# Reshaping a nanobody against a HEAT repeat protein

The target was a HEAT repeat protein from Azospirillaceae.

Target sequence: MTTHGKDASAAALIEEFRTQVKRYFHADIMGNRRTMKACLPKMGNAVQALDTVAPEGRMALVPLLKDADDGVRVYAAAYLFGRLPEEARAVWDEVLAGSKHPSAYLNVVSFKIIADWKPDDFIKAFE

Starting nanobody, numbered sequentially like the target: EVQLVESGGGVVQPGGSLRLSCAASGFTSSILAMYWYRQAAGIERELIASITDDGNTWYVDSVKGRFTISRDNSENTMYLQMNSLRAEDTGLYYCAARPRPGRTIEDLLDEYWGQGTLVTVSS

Structure prediction before any mutation:
């Protein structure tokens, strides 16, 4: 029962992360900077809570690297970059090549610029 | 000081054309992407077109085939050619620009906005 309770908590945190990412990208399309700014700390808080609650920490986000939503893949890769840098870059390259979502495309361009030039700063920002 | 100044709005008949311009100045780094947003009265602002510094473009479905975004990087000026205008195209058109990000995550939210130019399509 305790193991089931922890699994449910981790699943809820993963779903919160997904929800906040989708809200962020929708807000970006709508030009709503206030909502975008509100979503970013909620994403980060969900990931930090996974590091405490889930036995594998933020690695619980790994299945989201295959999520159907481009934005979810982009941000899951960002939070996993310090652990899985090659896998994160592969996700970003895939989104850049195939995405029709303008916000996802530009986030990838920006992430690649920062991660290529200052990878340690990128990792720190997504801690 | 960063400034984005839109121009070219006005009143036109359905089926008519307008060309909007957005002149950007005061940026200390290159402009990664420029955007046109549209806001009709009582409705949330929506992205209608975007263009990157390498010429990649995107359009919302409702304007595809009618609107063309273009950009002159040497003058930091963006244009929107609007053809076959419809009543639902009426609204305030904002230009926005995103500079090349620096070295911090906060720079991902850097976006500068113009004051808007009004387009009215009426019979």
């Amino acid at each position: 029962m305790t193991t089931h309770g922890k699994d449910a908590s981790a699943a809820a945190l993963i779903e919160e992360f997904r929800t906040q990412v989708k809200r962020y990208f929708h807000a970006d399309i709508m030009g709503n900077r206030r909502t975008m700014k509100a979503c970013l700390p909620k994403m980060g808080n969900a990931v930090q809570a996974l590091d405490t609650v889930a036995p594998e920490g933020r690695m619980a986000l790994v299945p989201l690297l295959k999520d159907a939503d481009d934005g979810v893949r982009v941000y899951a890769a960002a939070y996993l970059f310090g652990r899985l840098p090659e896998e994160a870059r592969a996700v970003w390259d895939e989104v850049l090549a195939g995405s029709k979502h303008p916000s996802a495309y530009l986030n990838v361009v920006s992430f690649k610029i920062i991660a290529d030039w200052k990878p340690d700063d990128f990792i720190k920002a997504f801690e | 000081e960063v400034q984005l100044v839109e121009s070219g709005g006005g009143v036109v008949q359905p089926g008519g054309s307008l060309r909007l311009s957005c002149a950007a100045s005061g940026f200390t780094s290159s402009i990664l992407a420029m955007y046109w947003y549209r806001q009709a009265a009582g409705i949330e602002r929506e992205l209608i077109a975007s263009i990157t510094d390498d010429g990649n473009t995107w359009y919302v479905d409702s304007v595809k085939g009618r609107f063309t975004i273009s950009r002159d990087n040497s003058e930091n000026t963006m244009y929107l050619q609007m053809n076959s205008l419809r009543a639902e195209d009426t609204g305030l058109y904002y230009c926005a620009a995103r500079p090349r990000p620096g070295r911090t995550i906060e720079d991902l939210l850097d976006e500068y906005w113009g004051q808007g130019t009004l387009v009215t399509v009426s019979s």

Every structure and outcome here reflects a computed view of the interface, not a laboratory measurement.

## The CDR loops and the target's helices

Our model estimated that the first mutant, combining L32→W, R100→I and L108→W, greatly diminished binding. Binder L32 had rested on target V109 and binder L108 on target S110 and F111, while binder R100 grazed target I113. The mutant could not be placed reliably, perhaps because the tryptophans were too bulky. The starting nanobody remained the reference, our best design so far.

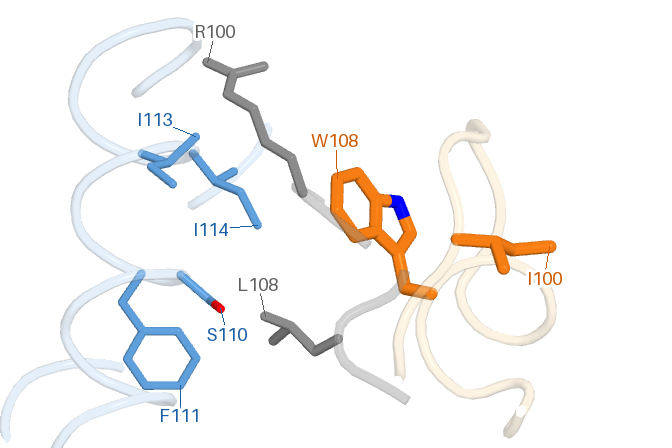
L108→W and R100→I are overlaid on the reference pose near target S110, F111 and I113, with old side chains gray, new ones orange and target residues blue. The close-ups each come from a single predicted structure, whose polar contacts are dashed; the discussion ignores those that don't recur across predictions.

Next we modeled N56→D, which appeared to impair binding. This CDR2 position traded packing against target Y105 for a hydrogen bond to it. Other contacts disappeared, including binder W58's hydrogen bond to the target K100 backbone, so the new bond apparently did not cover the cost.

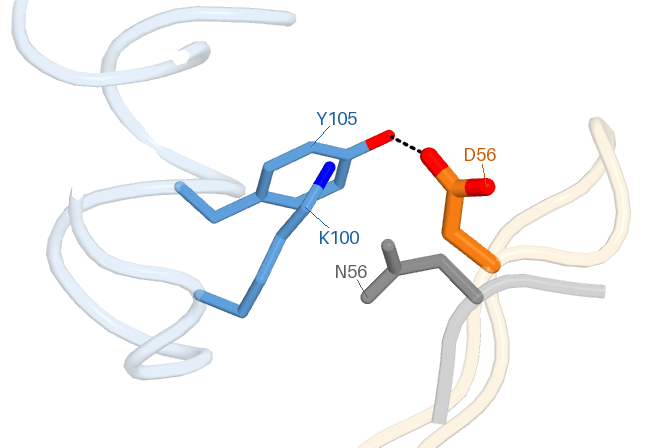
N56→D is shown beside target K100 and Y105.

Introduced into CDR3, R103→F was a neutral change for predicted binding. The ring lay against target W117, as arginine had, and also reached target K118, while binder P101 lost touch with target I114. We kept the reference.

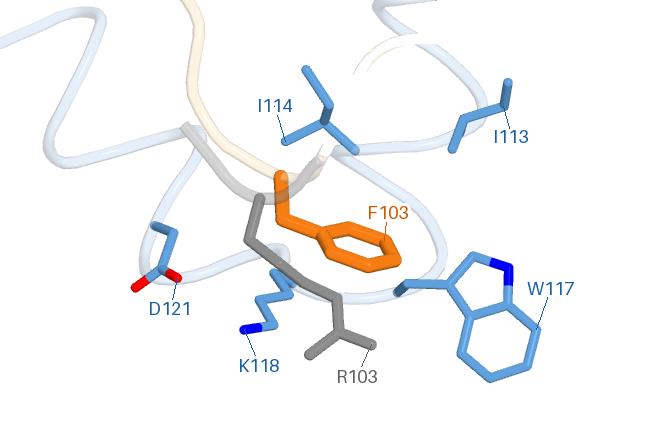
R103→F appears with target I114, W117 and K118.

The computed binding call for R98→D was a large loss. Binder R98 had formed a salt bridge with target D28, despite sitting near the positive target R33. Aspartate would put two acids face to face, which may explain why no dependable complex emerged.

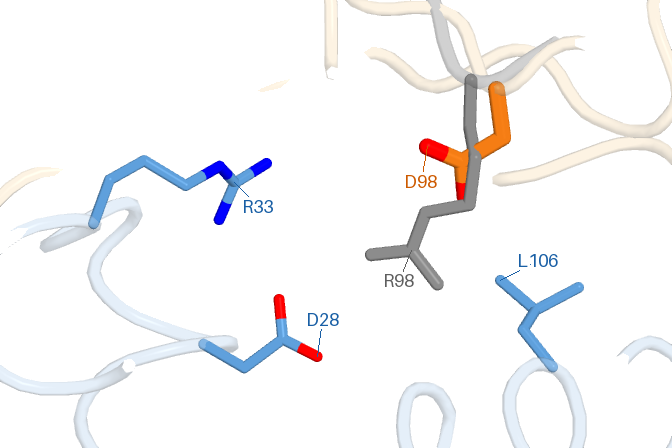
R98→D is drawn with target D28, R33 and L106.

With R103→N and E111→Q, we got no real shift in predicted binding. Binder residue 103 moved from target W117 to K118. Binder Q111 gave up a salt bridge with target R33 but also removed a negative charge near target D28, effects that may have cancelled.

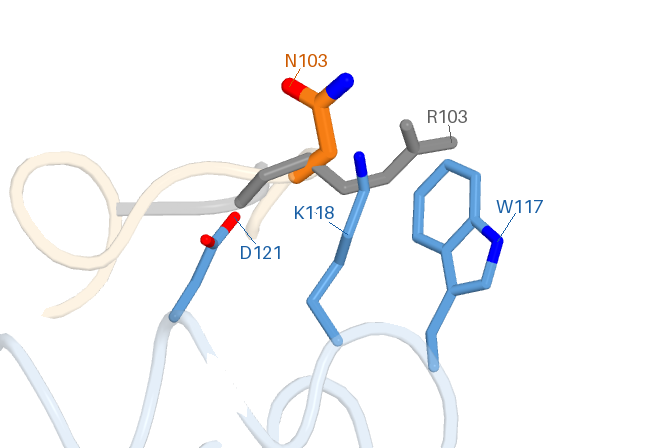
R103→N is shown near target W117, K118 and D121.

Our model estimated that G102→F with L109→I diminished binding. Binder G102 had only brushed target I114, and binder L109 had leaned on target L40. Replacing glycine could have strained the loop, but the mutant's placement was too uncertain for contacts to explain the result.

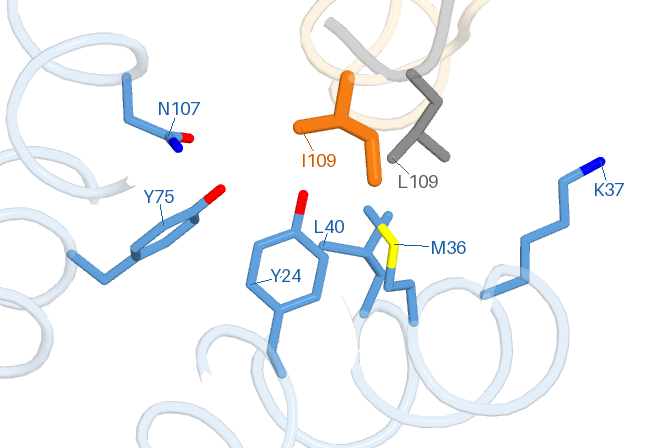
L109→I appears among target Y24, M36, K37 and L40.

We then modeled R103→N, L109→N and E111→Q, which together appeared to leave binding unaffected. Binder N103 still met target W117, and binder Q111 hardly reached target R33. Binder N109 replaced packing on target L40 with a hydrogen bond to target Y24 and a backbone hydrogen bond to target R33, suggesting that polar contacts could serve here too.

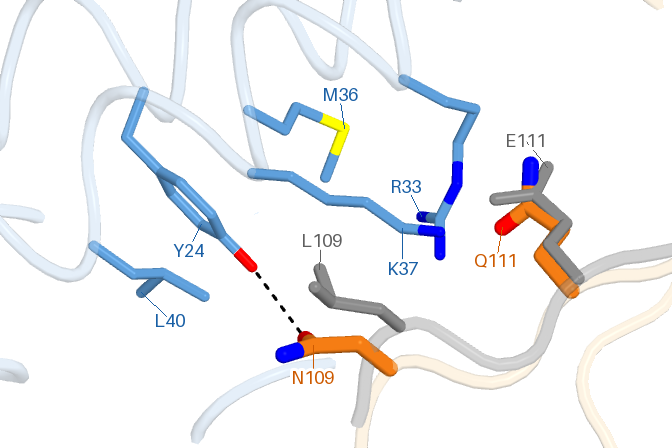
L109→N and E111→Q are shown with target Y24, R33 and L40.

## CDR2, CDR3 and the surface around target Y105

Introduced together, N56→Y and L108→E were a setback for predicted binding. Binder Y56 stayed against target Y105 and hydrogen-bonded to the target S99 backbone. Binder E108 bonded to target S110 but lost leucine's contact with target F111. A charge may have suited that greasy spot poorly, though neither substitution was tested alone.

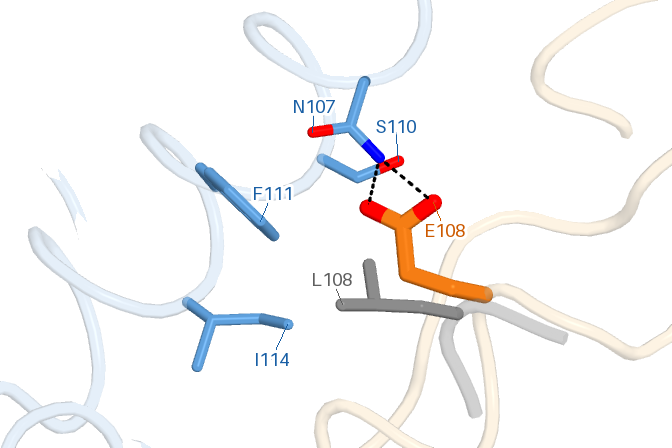
L108→E is drawn beside target S110 and F111.

The computed binding call for W58→Q was a loss. Glutamine still touched target P102, but tryptophan's hydrogen bond to the target K100 backbone was gone. Aromatic rings stack well on proline, so losing the ring may also have mattered.

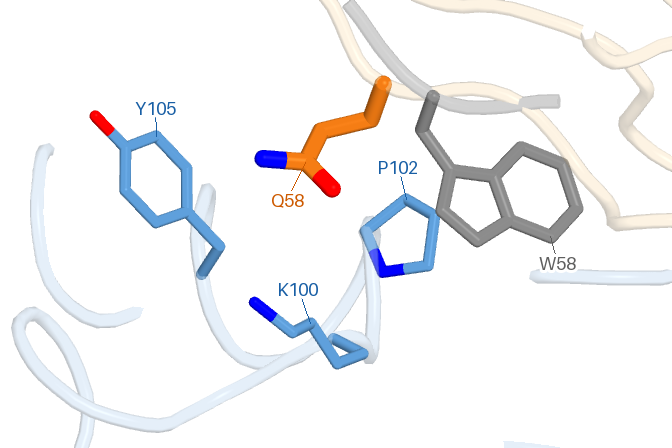
W58→Q appears with target K100, P102 and Y105.

With T52→F, we got an improvement in predicted binding. Threonine had touched only target Y105, whereas phenylalanine covered both Y105 and its neighbor L106. Target L106 also exchanged its contacts with binder A33 and Y35 for one with binder R98. The larger ring probably filled this hydrophobic patch better, and the mutant became the reference.

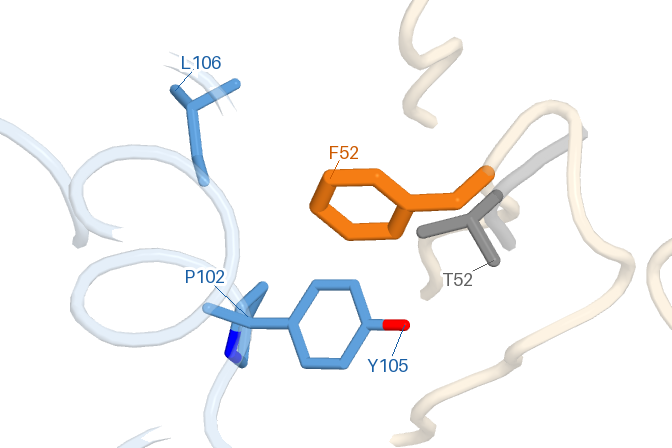
T52→F is shown with target P102, Y105 and L106.

Our model estimated that adding D54→W, R100→W and P101→L sharply diminished binding. In the reference, binder D54 hydrogen-bonded to target Y105, binder R100 lay on target I113, and binder P101 nestled among target S110, I113 and I114. No trustworthy arrangement emerged, possibly because of the added bulk or the loss of proline's rigidity.

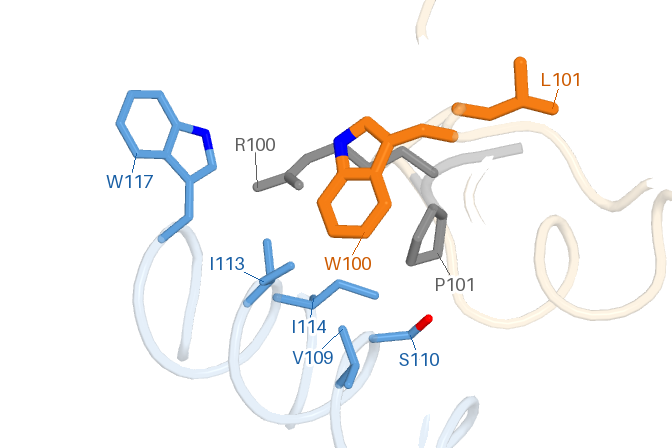
R100→W and P101→L are drawn near target S110, I113 and I114.

Next we modeled F52→Y, P101→A and E111→D, which appeared to impair binding. Binder Y52 kept the ring's contacts and added a hydrogen bond to the target K100 backbone. However, binder A101 lost most of proline's packing, and binder D111 lost the salt bridge to target R33 while staying near the negative target D28. Those CDR3 losses may have outweighed anything tyrosine offered.

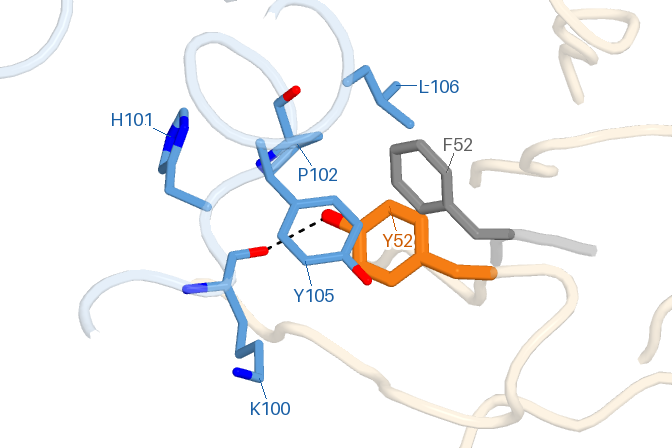
F52→Y appears beside target K100, P102, Y105 and L106.

Introduced alone, S50→Y was a setback for predicted binding. Serine had scarcely reached target P102, while tyrosine pressed against both target P102 and Y105. The contacts did not explain this decline, and binder S50 stayed.

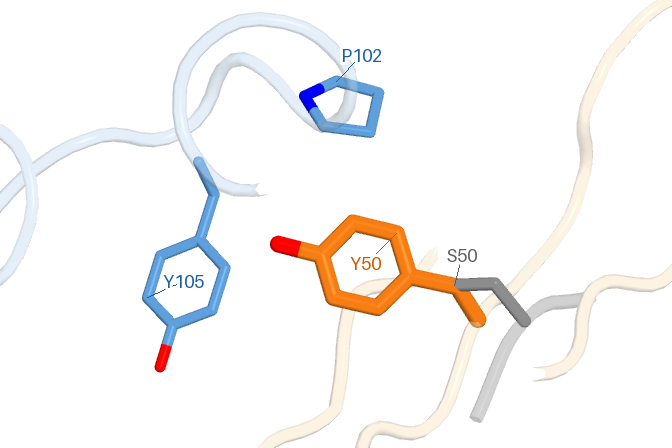
S50→Y is shown with target P102 and Y105.

## The patches around target R33 and P102

The computed binding call for W58→F, P99→R and L109→I was a gain. Binder W58 had by then touched only target P102, but phenylalanine met target K100, H101, P102 and Y105. Binder I109 kept leucine's contacts with target Y24 and L40, added target M36 and K37, and made a backbone hydrogen bond to target R33. Binder R99 found no lasting partner, while binder D110 gained a salt bridge to target R33. Broader packing plausibly helped, though no single substitution could claim the credit. All three entered the reference.

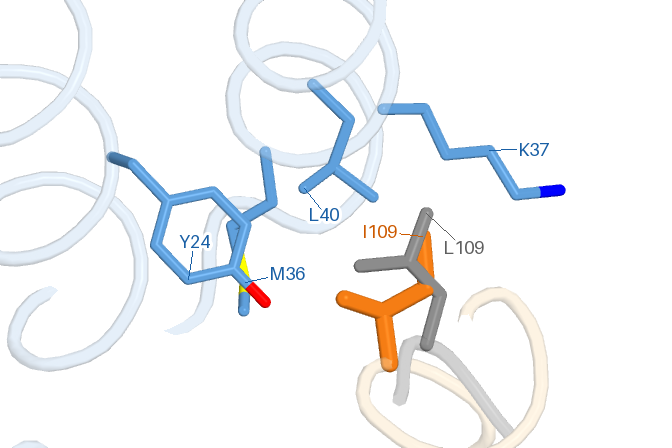
L109→I is drawn among target Y24, M36, K37 and L40.

With T104→S and E111→Q, we got an improvement in predicted binding. Binder residue 104 only skimmed target I114 either way. In this reference, binder E111 sat near the negative target D28 without its earlier salt bridge. Glutamine removed that charge and both hydrogen-bonded to and rested on target R33, although binder D110 lost its bridge. The changed surroundings may explain why earlier mutants carrying Q111 were neutral. Both substitutions were carried forward.

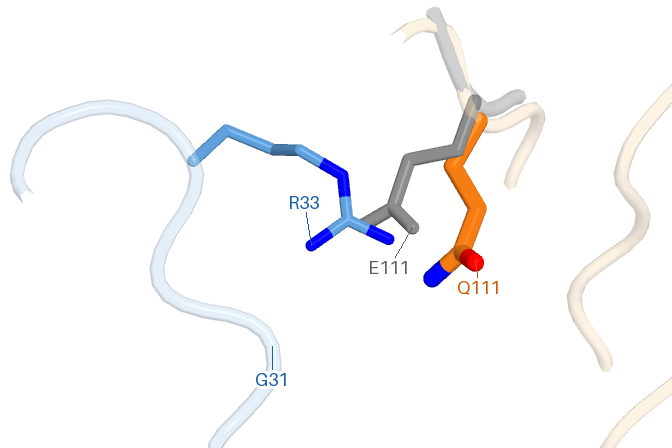
E111→Q appears beside target G31 and R33.

Our model estimated that F52→L with R100→F greatly diminished binding. Binder L52 still touched target Y105 and L106, and binder F100 still touched target I113. But binder D54 and N56 both let go of target Y105, and binder L32 left target V109, suggesting that the surrounding loops were unsettled.

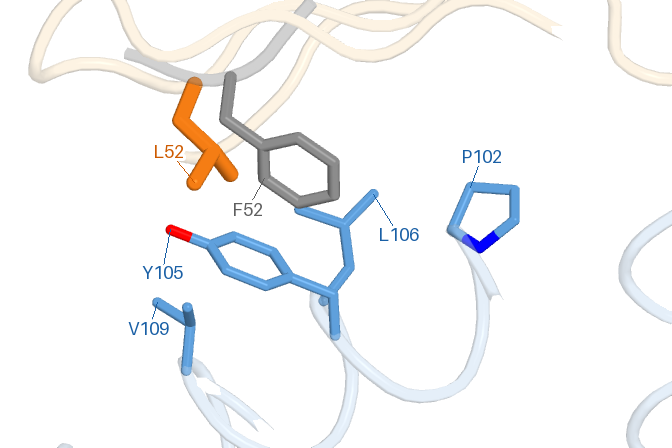
F52→L is shown with target Y105, L106 and V109.

We modeled F52→K alone, and it appeared to impair binding severely. Lysine kept contact with target Y105 but lost target L106, and the backbone hydrogen bond between binder L47 and target I29 also vanished. A flexible, charged chain was probably a poor replacement for a ring on this hydrophobic surface.

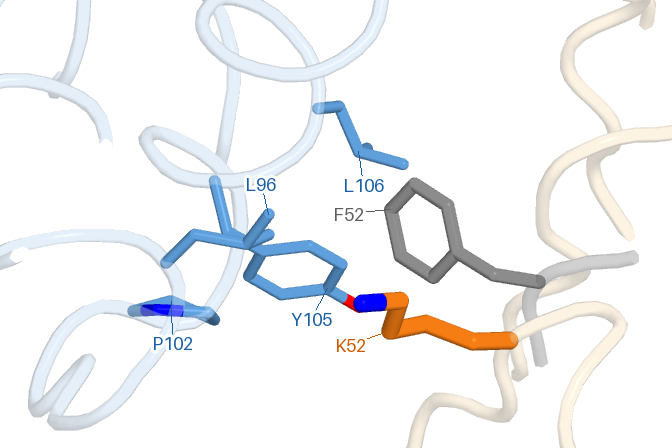
F52→K is drawn near target P102, Y105 and L106.

Introduced together, F58→E and R98→W were a major setback for predicted binding. They removed the ring covering target P102 and the arginine paired with target D28, and the mutant had no convincing placement. Either could have been responsible, since both positions had been sensitive to single substitutions.

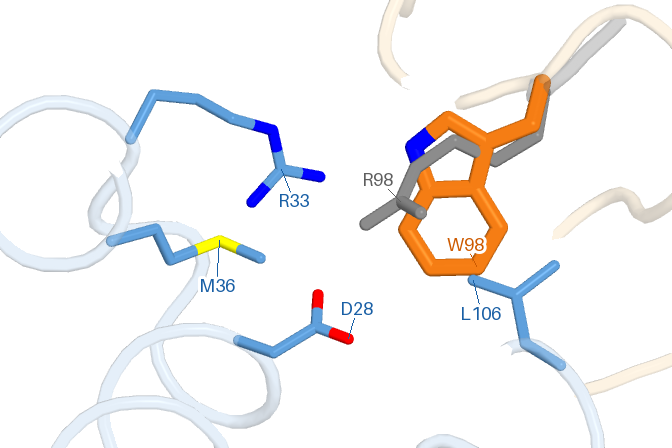
R98→W is overlaid on the reference pose near target D28, R33 and L106.

## The whole interface

The best design carried T52→F, W58→F, P99→R, T104→S, L109→I and E111→Q. It was predicted to bind far better than the starting nanobody, with a confidently modeled interface.

Final sequence: EVQLVESGGGVVQPGGSLRLSCAASGFTSSILAMYWYRQAAGIERELIASIFDDGNTFYVDSVKGRFTISRDNSENTMYLQMNSLRAEDTGLYYCAARRRPGRSIEDLIDQYWGQGTLVTVSS

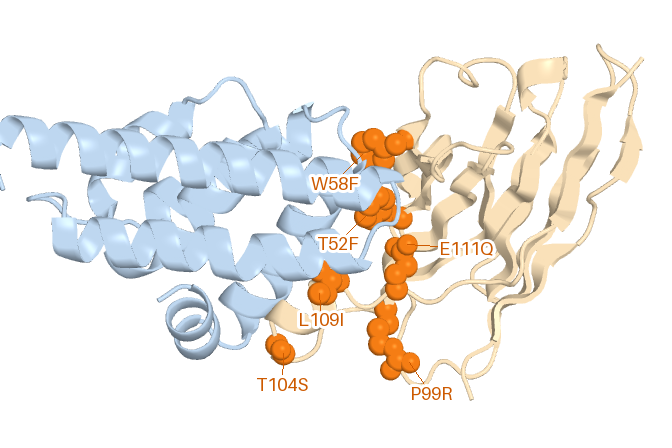
The final complex shows the target in pale blue and the binder in pale orange, with substituted side chains as orange spheres.

So what did this target want? In CDR2, the predictions favored phenylalanines at binder positions 52 and 58, covering target P102, Y105 and L106, with binder D54 and N56 hydrogen-bonding to target Y105.

In CDR3, they favored arginine at 98 opposite target D28 and, in the final setting, neutral glutamine at 111 beside target R33. Nonpolar side chains did much of the rest: binder P101 on target I113 and I114, binder I105 on target A125 and F126, binder L108 on target F111, and binder I109 among target Y24, M36 and L40. The binder's framework residues Y37, L47 and W113, never varied, held target D28, I29 and G31, while binder position 103 tolerated change.

The predictions argued against an acid at binder 56 or 98, lysine at 52, glutamine at 58, tyrosine at 50, and several bulky substitutions at once. An extra hydrogen bond was generally not enough when existing packing was lost.